Q: The target is N-alpha-acetyltransferase 38, the NatC auxiliary subunit from Schizosaccharomyces pombe: MENGEILLTSWLNRSVHIEIFDERKFIGKFLCTDREGAAILSNTTEYNKGFSRALGLVVIPGKHIKSFSVRA

The starting design is an 87-residue minibinder: SNEELAEHEERAAKRVARKMLPLFRAQKIELDTVLTVTYLGEAYDTGAIVGYTLEVRLDADDRVYVDFRGKRYIFQAIGEDVRLVQN

Where do they meet?

A: The binder's first strand pairs with the backbone of target Leu57 and Val59. Its first helix covers target Leu31 and Ile40, with binder Lys19 forming salt bridges to target Asp34 and Glu36. Its second strand reaches target Ile20 and Asp22. All structures and binding effects here are computed and would need confirming by experiment.

Q: The best design so far is our template. Helix residue Gln27 grazes target Leu31. Should the Gln27Arg mutant bind worse?

A: No, it is predicted to bind about the same, so the template stays. Arg27 finds no lasting partner, and the glutamine probably offers little to lose.

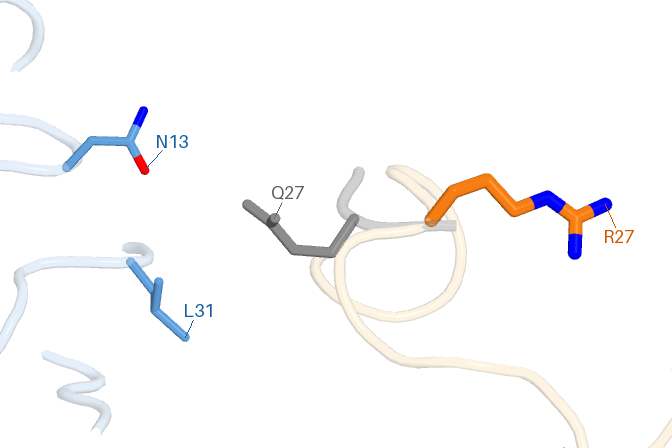
Gln27Arg, with the old side chain gray, the new one orange, and target Asn13 and Leu31 blue. Throughout, dashed lines are the polar contacts of just the one model drawn; a bond that most other predictions lack is treated as absent in the text.

Q: Gly47, in the second strand, brushes target Asp22. Would Gly47His bind weaker or stronger?

A: Weaker, the prediction says. His47 makes no stable target contact, and the position may suit only a very small residue.

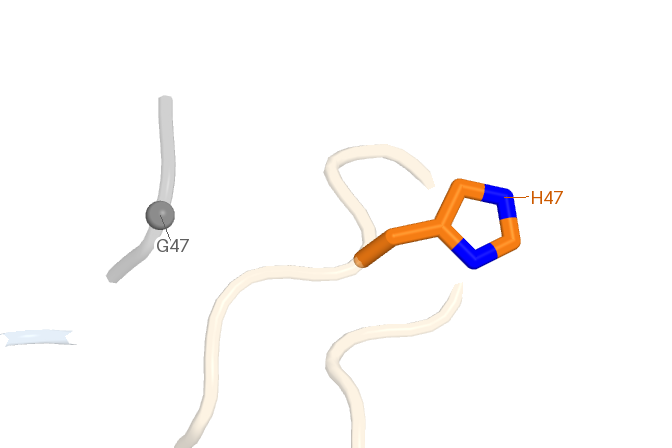
Gly47His, with the old binder laid onto the new pose and no target residue close enough to draw.

Q: Would you expect Gly47Arg, at that same glycine, to destabilise the complex?

A: Yes, severe destabilisation is predicted, and the binder cannot be placed reliably. Both replacements suggest that glycine's size or backbone freedom matters.

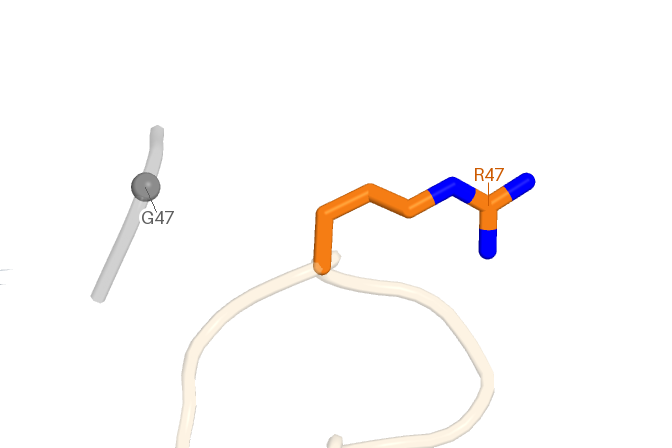
Gly47Arg, with the old binder overlaid on the new pose and no target residue in range.

Q: Nearby Ile49 rests against target Ile20, Asp22 and His64, and its backbone hydrogen-bonds to target Asp22 and Arg24. What is the effect of Ile49His?

A: Negative, as modelled. His49 only skims target Arg24. A polar ring probably substitutes poorly for isoleucine against hydrophobic target Ile20.

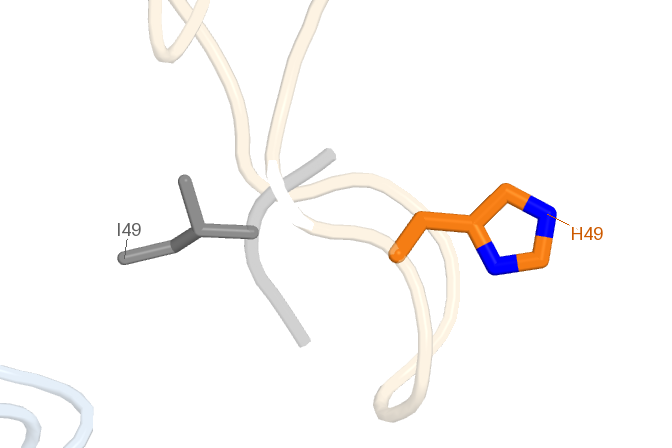
Ile49His, with the old binder overlaid on the new pose and no target residue in range.

Q: In the first strand, the Gly41 backbone hydrogen-bonds to target His64. Does Gly41Tyr sacrifice binding strength?

A: No, predicted strength is preserved, and the template stays. Binder positions 40 and 41 lose their bonds to target His64, but a salt bridge from binder Glu80 to target Arg35 may compensate.

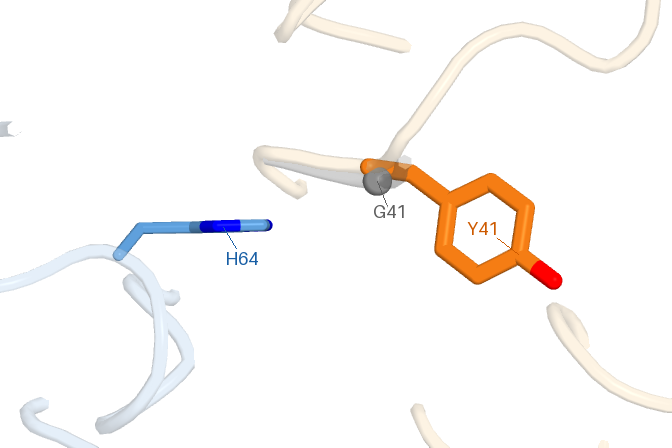
Gly41Tyr beside target His64.

Q: Binder Pro22 and Thr36 lightly contact target Cys32 and Leu57, respectively. Binder Leu40 nestles among target Ile20, Phe26 and Ile60, and binder Glu42 pairs with target Lys63. Should Pro22Trp, Thr36Phe, Leu40Trp and Glu42Tyr together bind worse than the template?

A: Yes, far worse by prediction. Trp40 reaches target Arg24, Glu46 and Leu55 but leaves Ile20, while Tyr42 lies against target Lys63 without a salt bridge. Either loss could matter, but no edit is isolated.

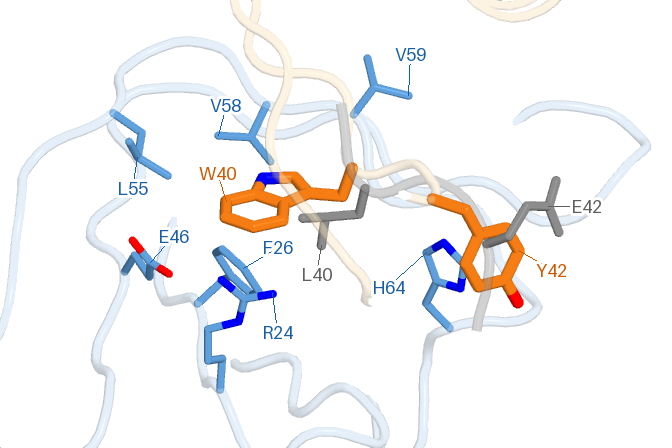
Leu40Trp and Glu42Tyr with target Arg24, Phe26, Glu46, Leu55 and His64.

Q: Lys19Val, Thr36Lys, Leu40His and Ile49Gln replace the partner of target Asp34 and Glu36, a light contact with target Leu57, and both side chains covering target Ile20. Would this mutant bind weaker or stronger?

A: Much weaker, as computed. Val19 cannot form salt bridges, though binder Arg15 takes them up. His40 hydrogen-bonds to target Arg24 but leaves Phe26 and Ile60, and Gln49 leaves target Ile20. Lost hydrophobic contact plausibly contributes, though the blame cannot be divided.

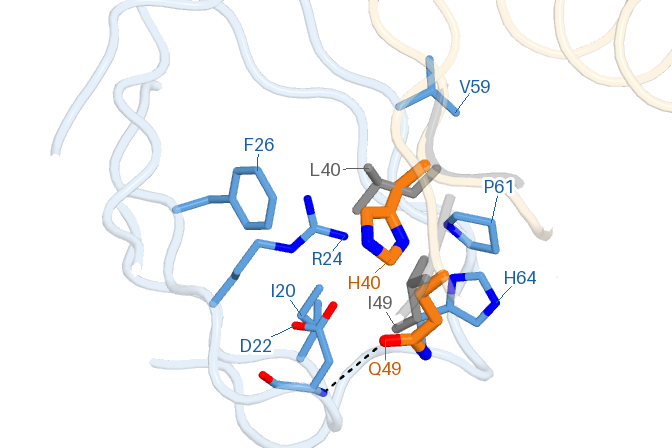
Leu40His and Ile49Gln with target Ile20, Asp22, Arg24, Phe26 and His64.

Q: Leu35, in the first strand, leans on target Leu57. Would you expect Leu35Trp to destabilise the complex?

A: No, the complex is predicted to be stabilised, and this mutant becomes the template. Trp35 meets the same leucine, perhaps covering it more fully with its broad ring.

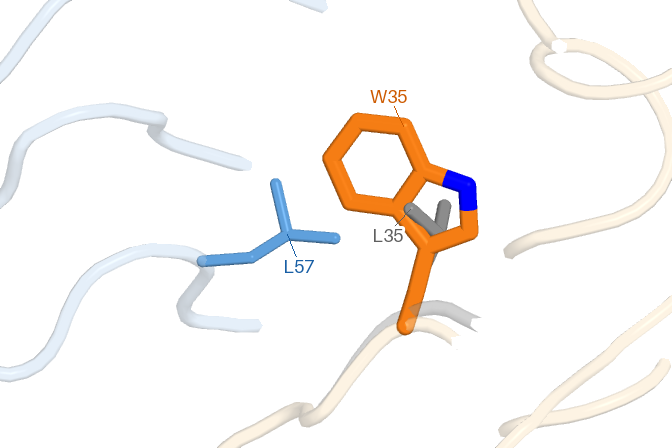
Leu35Trp beside target Leu57.

Q: Binder Leu23 contacts target Leu31, Cys32 and Ile40. Binder Val37 and Thr38 run along target Leu57, and binder Leu40 fills its hydrophobic patch. What is the combined effect of Leu23Gln, Val37Phe, Thr38Gln and Leu40Trp?

A: Strongly negative in the prediction, with no dependable arrangement to read contacts from. Added polarity on the helix and bulk on the strand might both contribute.

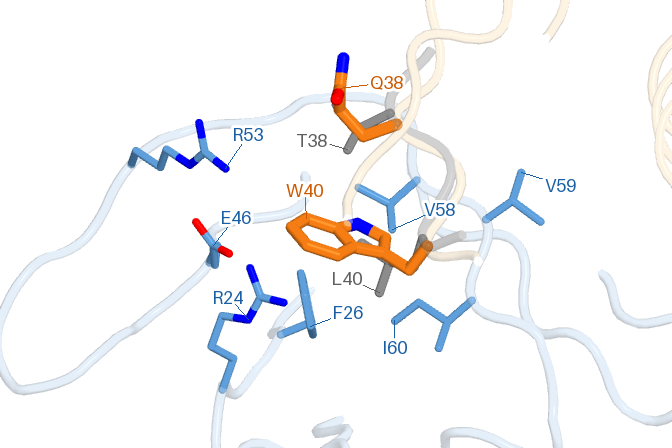
Leu40Trp and Thr38Gln with target Arg24, Phe26, Val58, Val59 and Ile60.

Q: Tyr39, in the first strand, sits against target Val59 and Pro61. Does Tyr39Phe sacrifice strength?

A: Probably, though the prediction is uncertain, and tyrosine stays. Phe39 keeps both partners, so its contacts do not explain a loss.

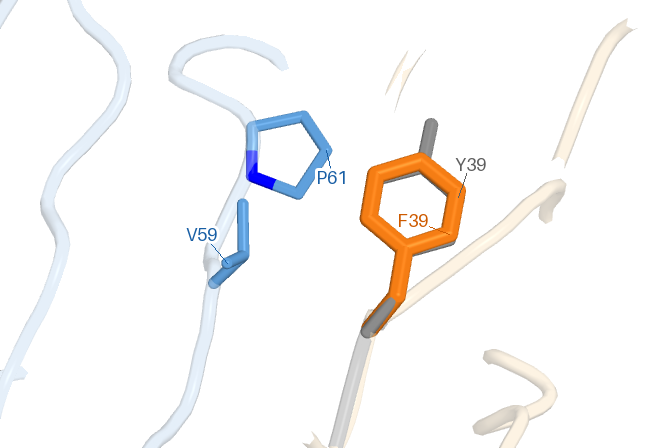
Tyr39Phe with target Val59 and Pro61.

Q: Binder Thr36 and Gly41, lightly touching target Leu57 and His64, flank the closely packed Tyr39 and Leu40 of the binder. Should Thr36Phe, Tyr39Trp, Leu40Lys and Gly41His together bind worse?

A: Yes, far worse binding is expected. The binder shifts so that Phe36 takes over the backbone pairing with target Leu57 and Val59, and Lys40 meets only target His64. A charge may be unwelcome in the hydrophobic patch, but any of these edits could contribute.

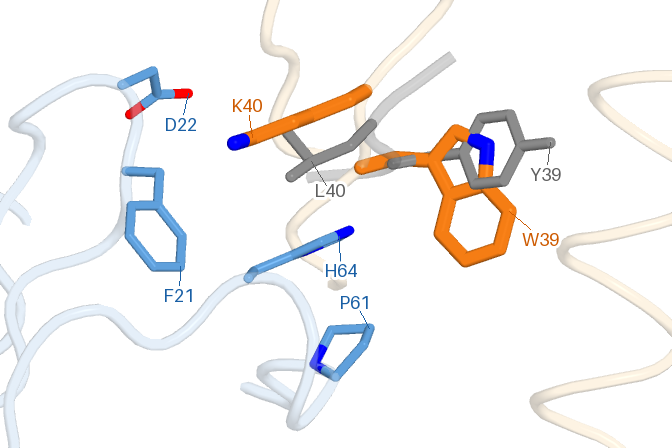
Leu40Lys and Tyr39Trp near target Phe21, Asp22, Pro61 and His64, with the old binder overlaid on the new pose.

Q: Helix residue Pro22 has no consistent target contact in this template. Would Pro22Arg bind weaker or stronger?

A: Stronger, by prediction, and the edit joins the template. Arg22 forms a salt bridge with target Glu5, lies along target Cys32 and Asp34, and hydrogen-bonds to the backbone of target Thr33. A long, positive side chain seems to suit this acidic area, and removing proline may also steady the helix.

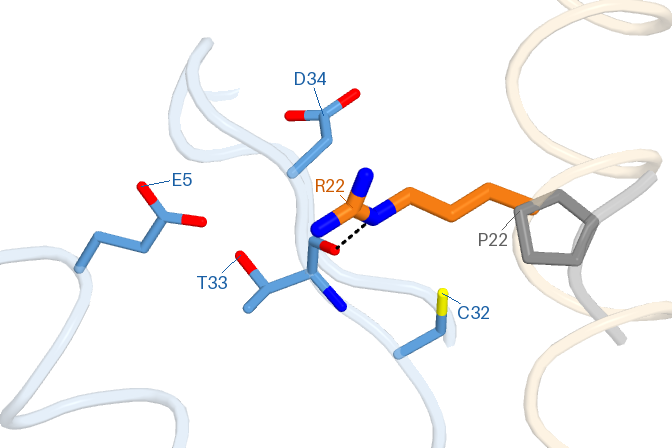
Pro22Arg with target Glu5, Cys32, Thr33 and Asp34.

Q: Binder Val37 now contacts target Leu57, Val58 and Val59. Would you expect Val37Phe to destabilise the complex?

A: Yes, greatly, as modelled. Phe37 loses target Val58, while binder Met20 and Leu23 lose target Leu57 and Leu31, respectively. The ring may wedge the helix away.

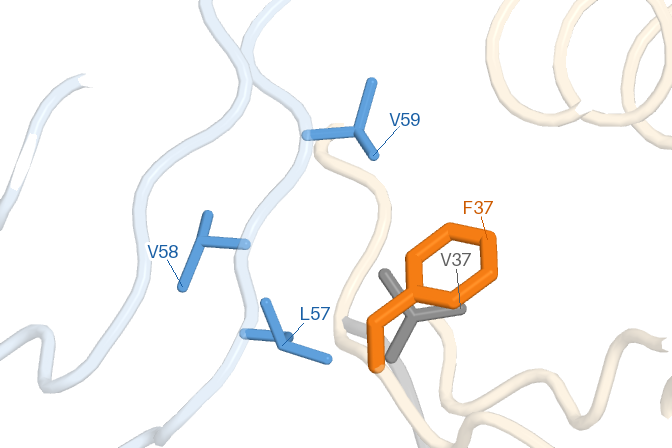
Val37Phe with target Leu57, Val58 and Val59.

Q: Its neighbour Thr36 only skims target Leu57. What is the effect of Thr36Arg?

A: Neutral, as computed, so threonine stays. Arg36 makes the same glancing contact, suggesting a peripheral side chain.

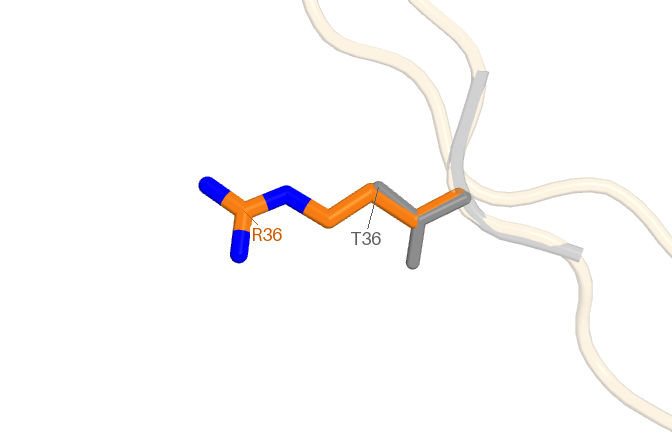
Thr36Arg, with no target residue close enough to draw.

Q: Binder Glu4, in a loop, and Arg15, in the helix, lack steady target partners. Binder Gln27 now hydrogen-bonds to the backbone of target Leu31, and binder Thr38 pairs with the target strand. Do Glu4Thr, Arg15Asp, Gln27Arg and Thr38Val together sacrifice strength?

A: No, predicted strength improves slightly, and all four enter the template. Arg27 keeps the bond, rests on target Leu31 and adds a hydrogen bond to target Asn13. Val38 preserves the pairing and Thr4 stays unengaged, while Asp15 sits near the like charge of target Glu36. No single edit can take the credit.

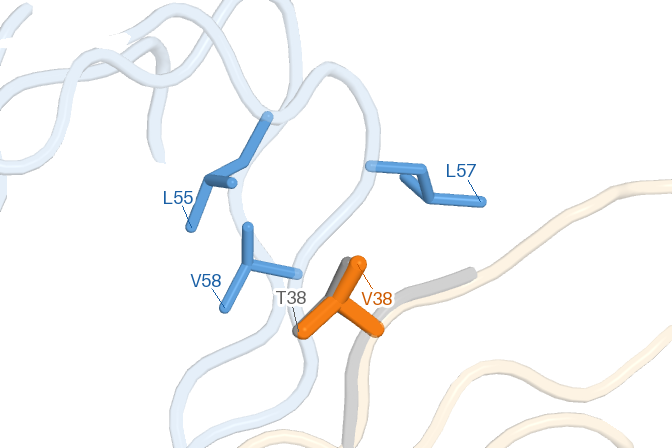
Thr38Val with target Leu55, Leu57 and Val58.

Q: Binder Val38 pairs with target Leu57 and Val59. Should the reversal, Val38Thr, bind worse than the template?

A: No, about the same is expected, so valine stays. The pairing persists, presumably because it uses backbone atoms and both residues suit strands. Binder Arg22 loses its bridge to target Glu5, hinting that this bridge is dispensable.

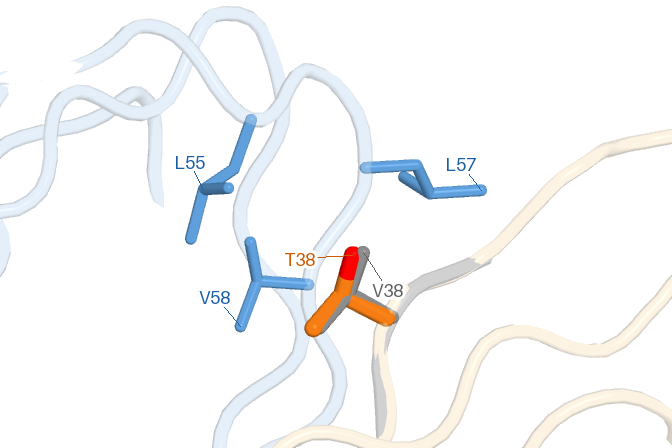
Val38Thr with target Leu55, Leu57 and Val58.

Q: Binder Arg27 hydrogen-bonds to target Asn13 and Leu31. Would Arg27Phe bind weaker or stronger?

A: Probably neither; the predictions are roughly equal, and arginine stays. Phe27 still rests on target Leu31 without those bonds, so they seem to add little.

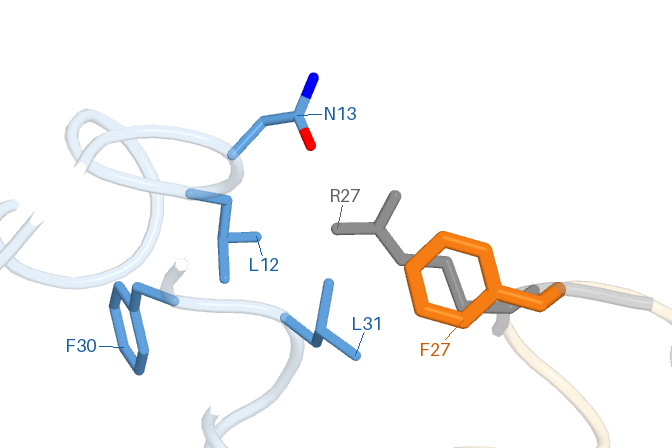
Arg27Phe with target Leu12, Asn13, Phe30 and Leu31.

Q: Which design ranks best overall?

A: The one carrying Glu4Thr, Arg15Asp, Pro22Arg, Gln27Arg, Leu35Trp and Thr38Val, which has a confidently modelled interface and is predicted to bind far better than the start: SNETLAEHEERAAKDVARKMLRLFRARKIELDTVWTVVYLGEAYDTGAIVGYTLEVRLDADDRVYVDFRGKRYIFQAIGEDVRLVQN

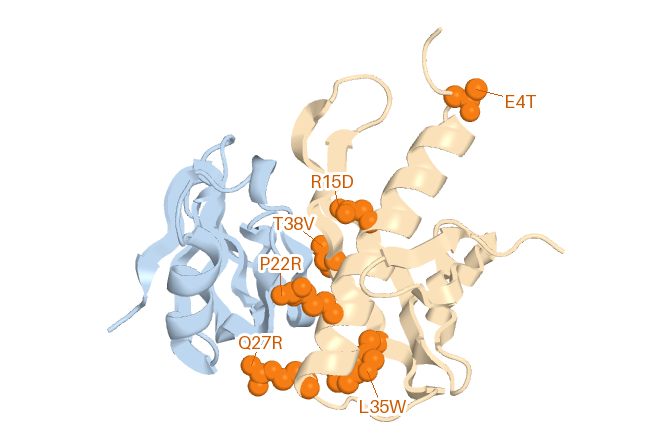
The final complex, with the target pale blue, the binder pale orange and side chains that differ from the start as orange spheres.

Q: What does this target want from a binder?

A: The predictions favor a strand paired with target Leu57 and Val59 and lined with well-sized hydrophobic side chains. On the binder, that means a broad Trp35, a compact Val37, Leu40 and probably tyrosine at 39, with Ile49 alongside. On the helix, they favor Leu23 against the target's hydrophobic surface, and positive Lys19 and Arg22 near its acidic residues. Binder Glu42 supplies a partner for target Lys63.

Binder positions 27, 36, 38 and 41 tolerate the single edits tried. The predictions disfavor bulk at 37 or 47, histidine at 49, and every combination that replaces Leu40, although that residue is never changed alone.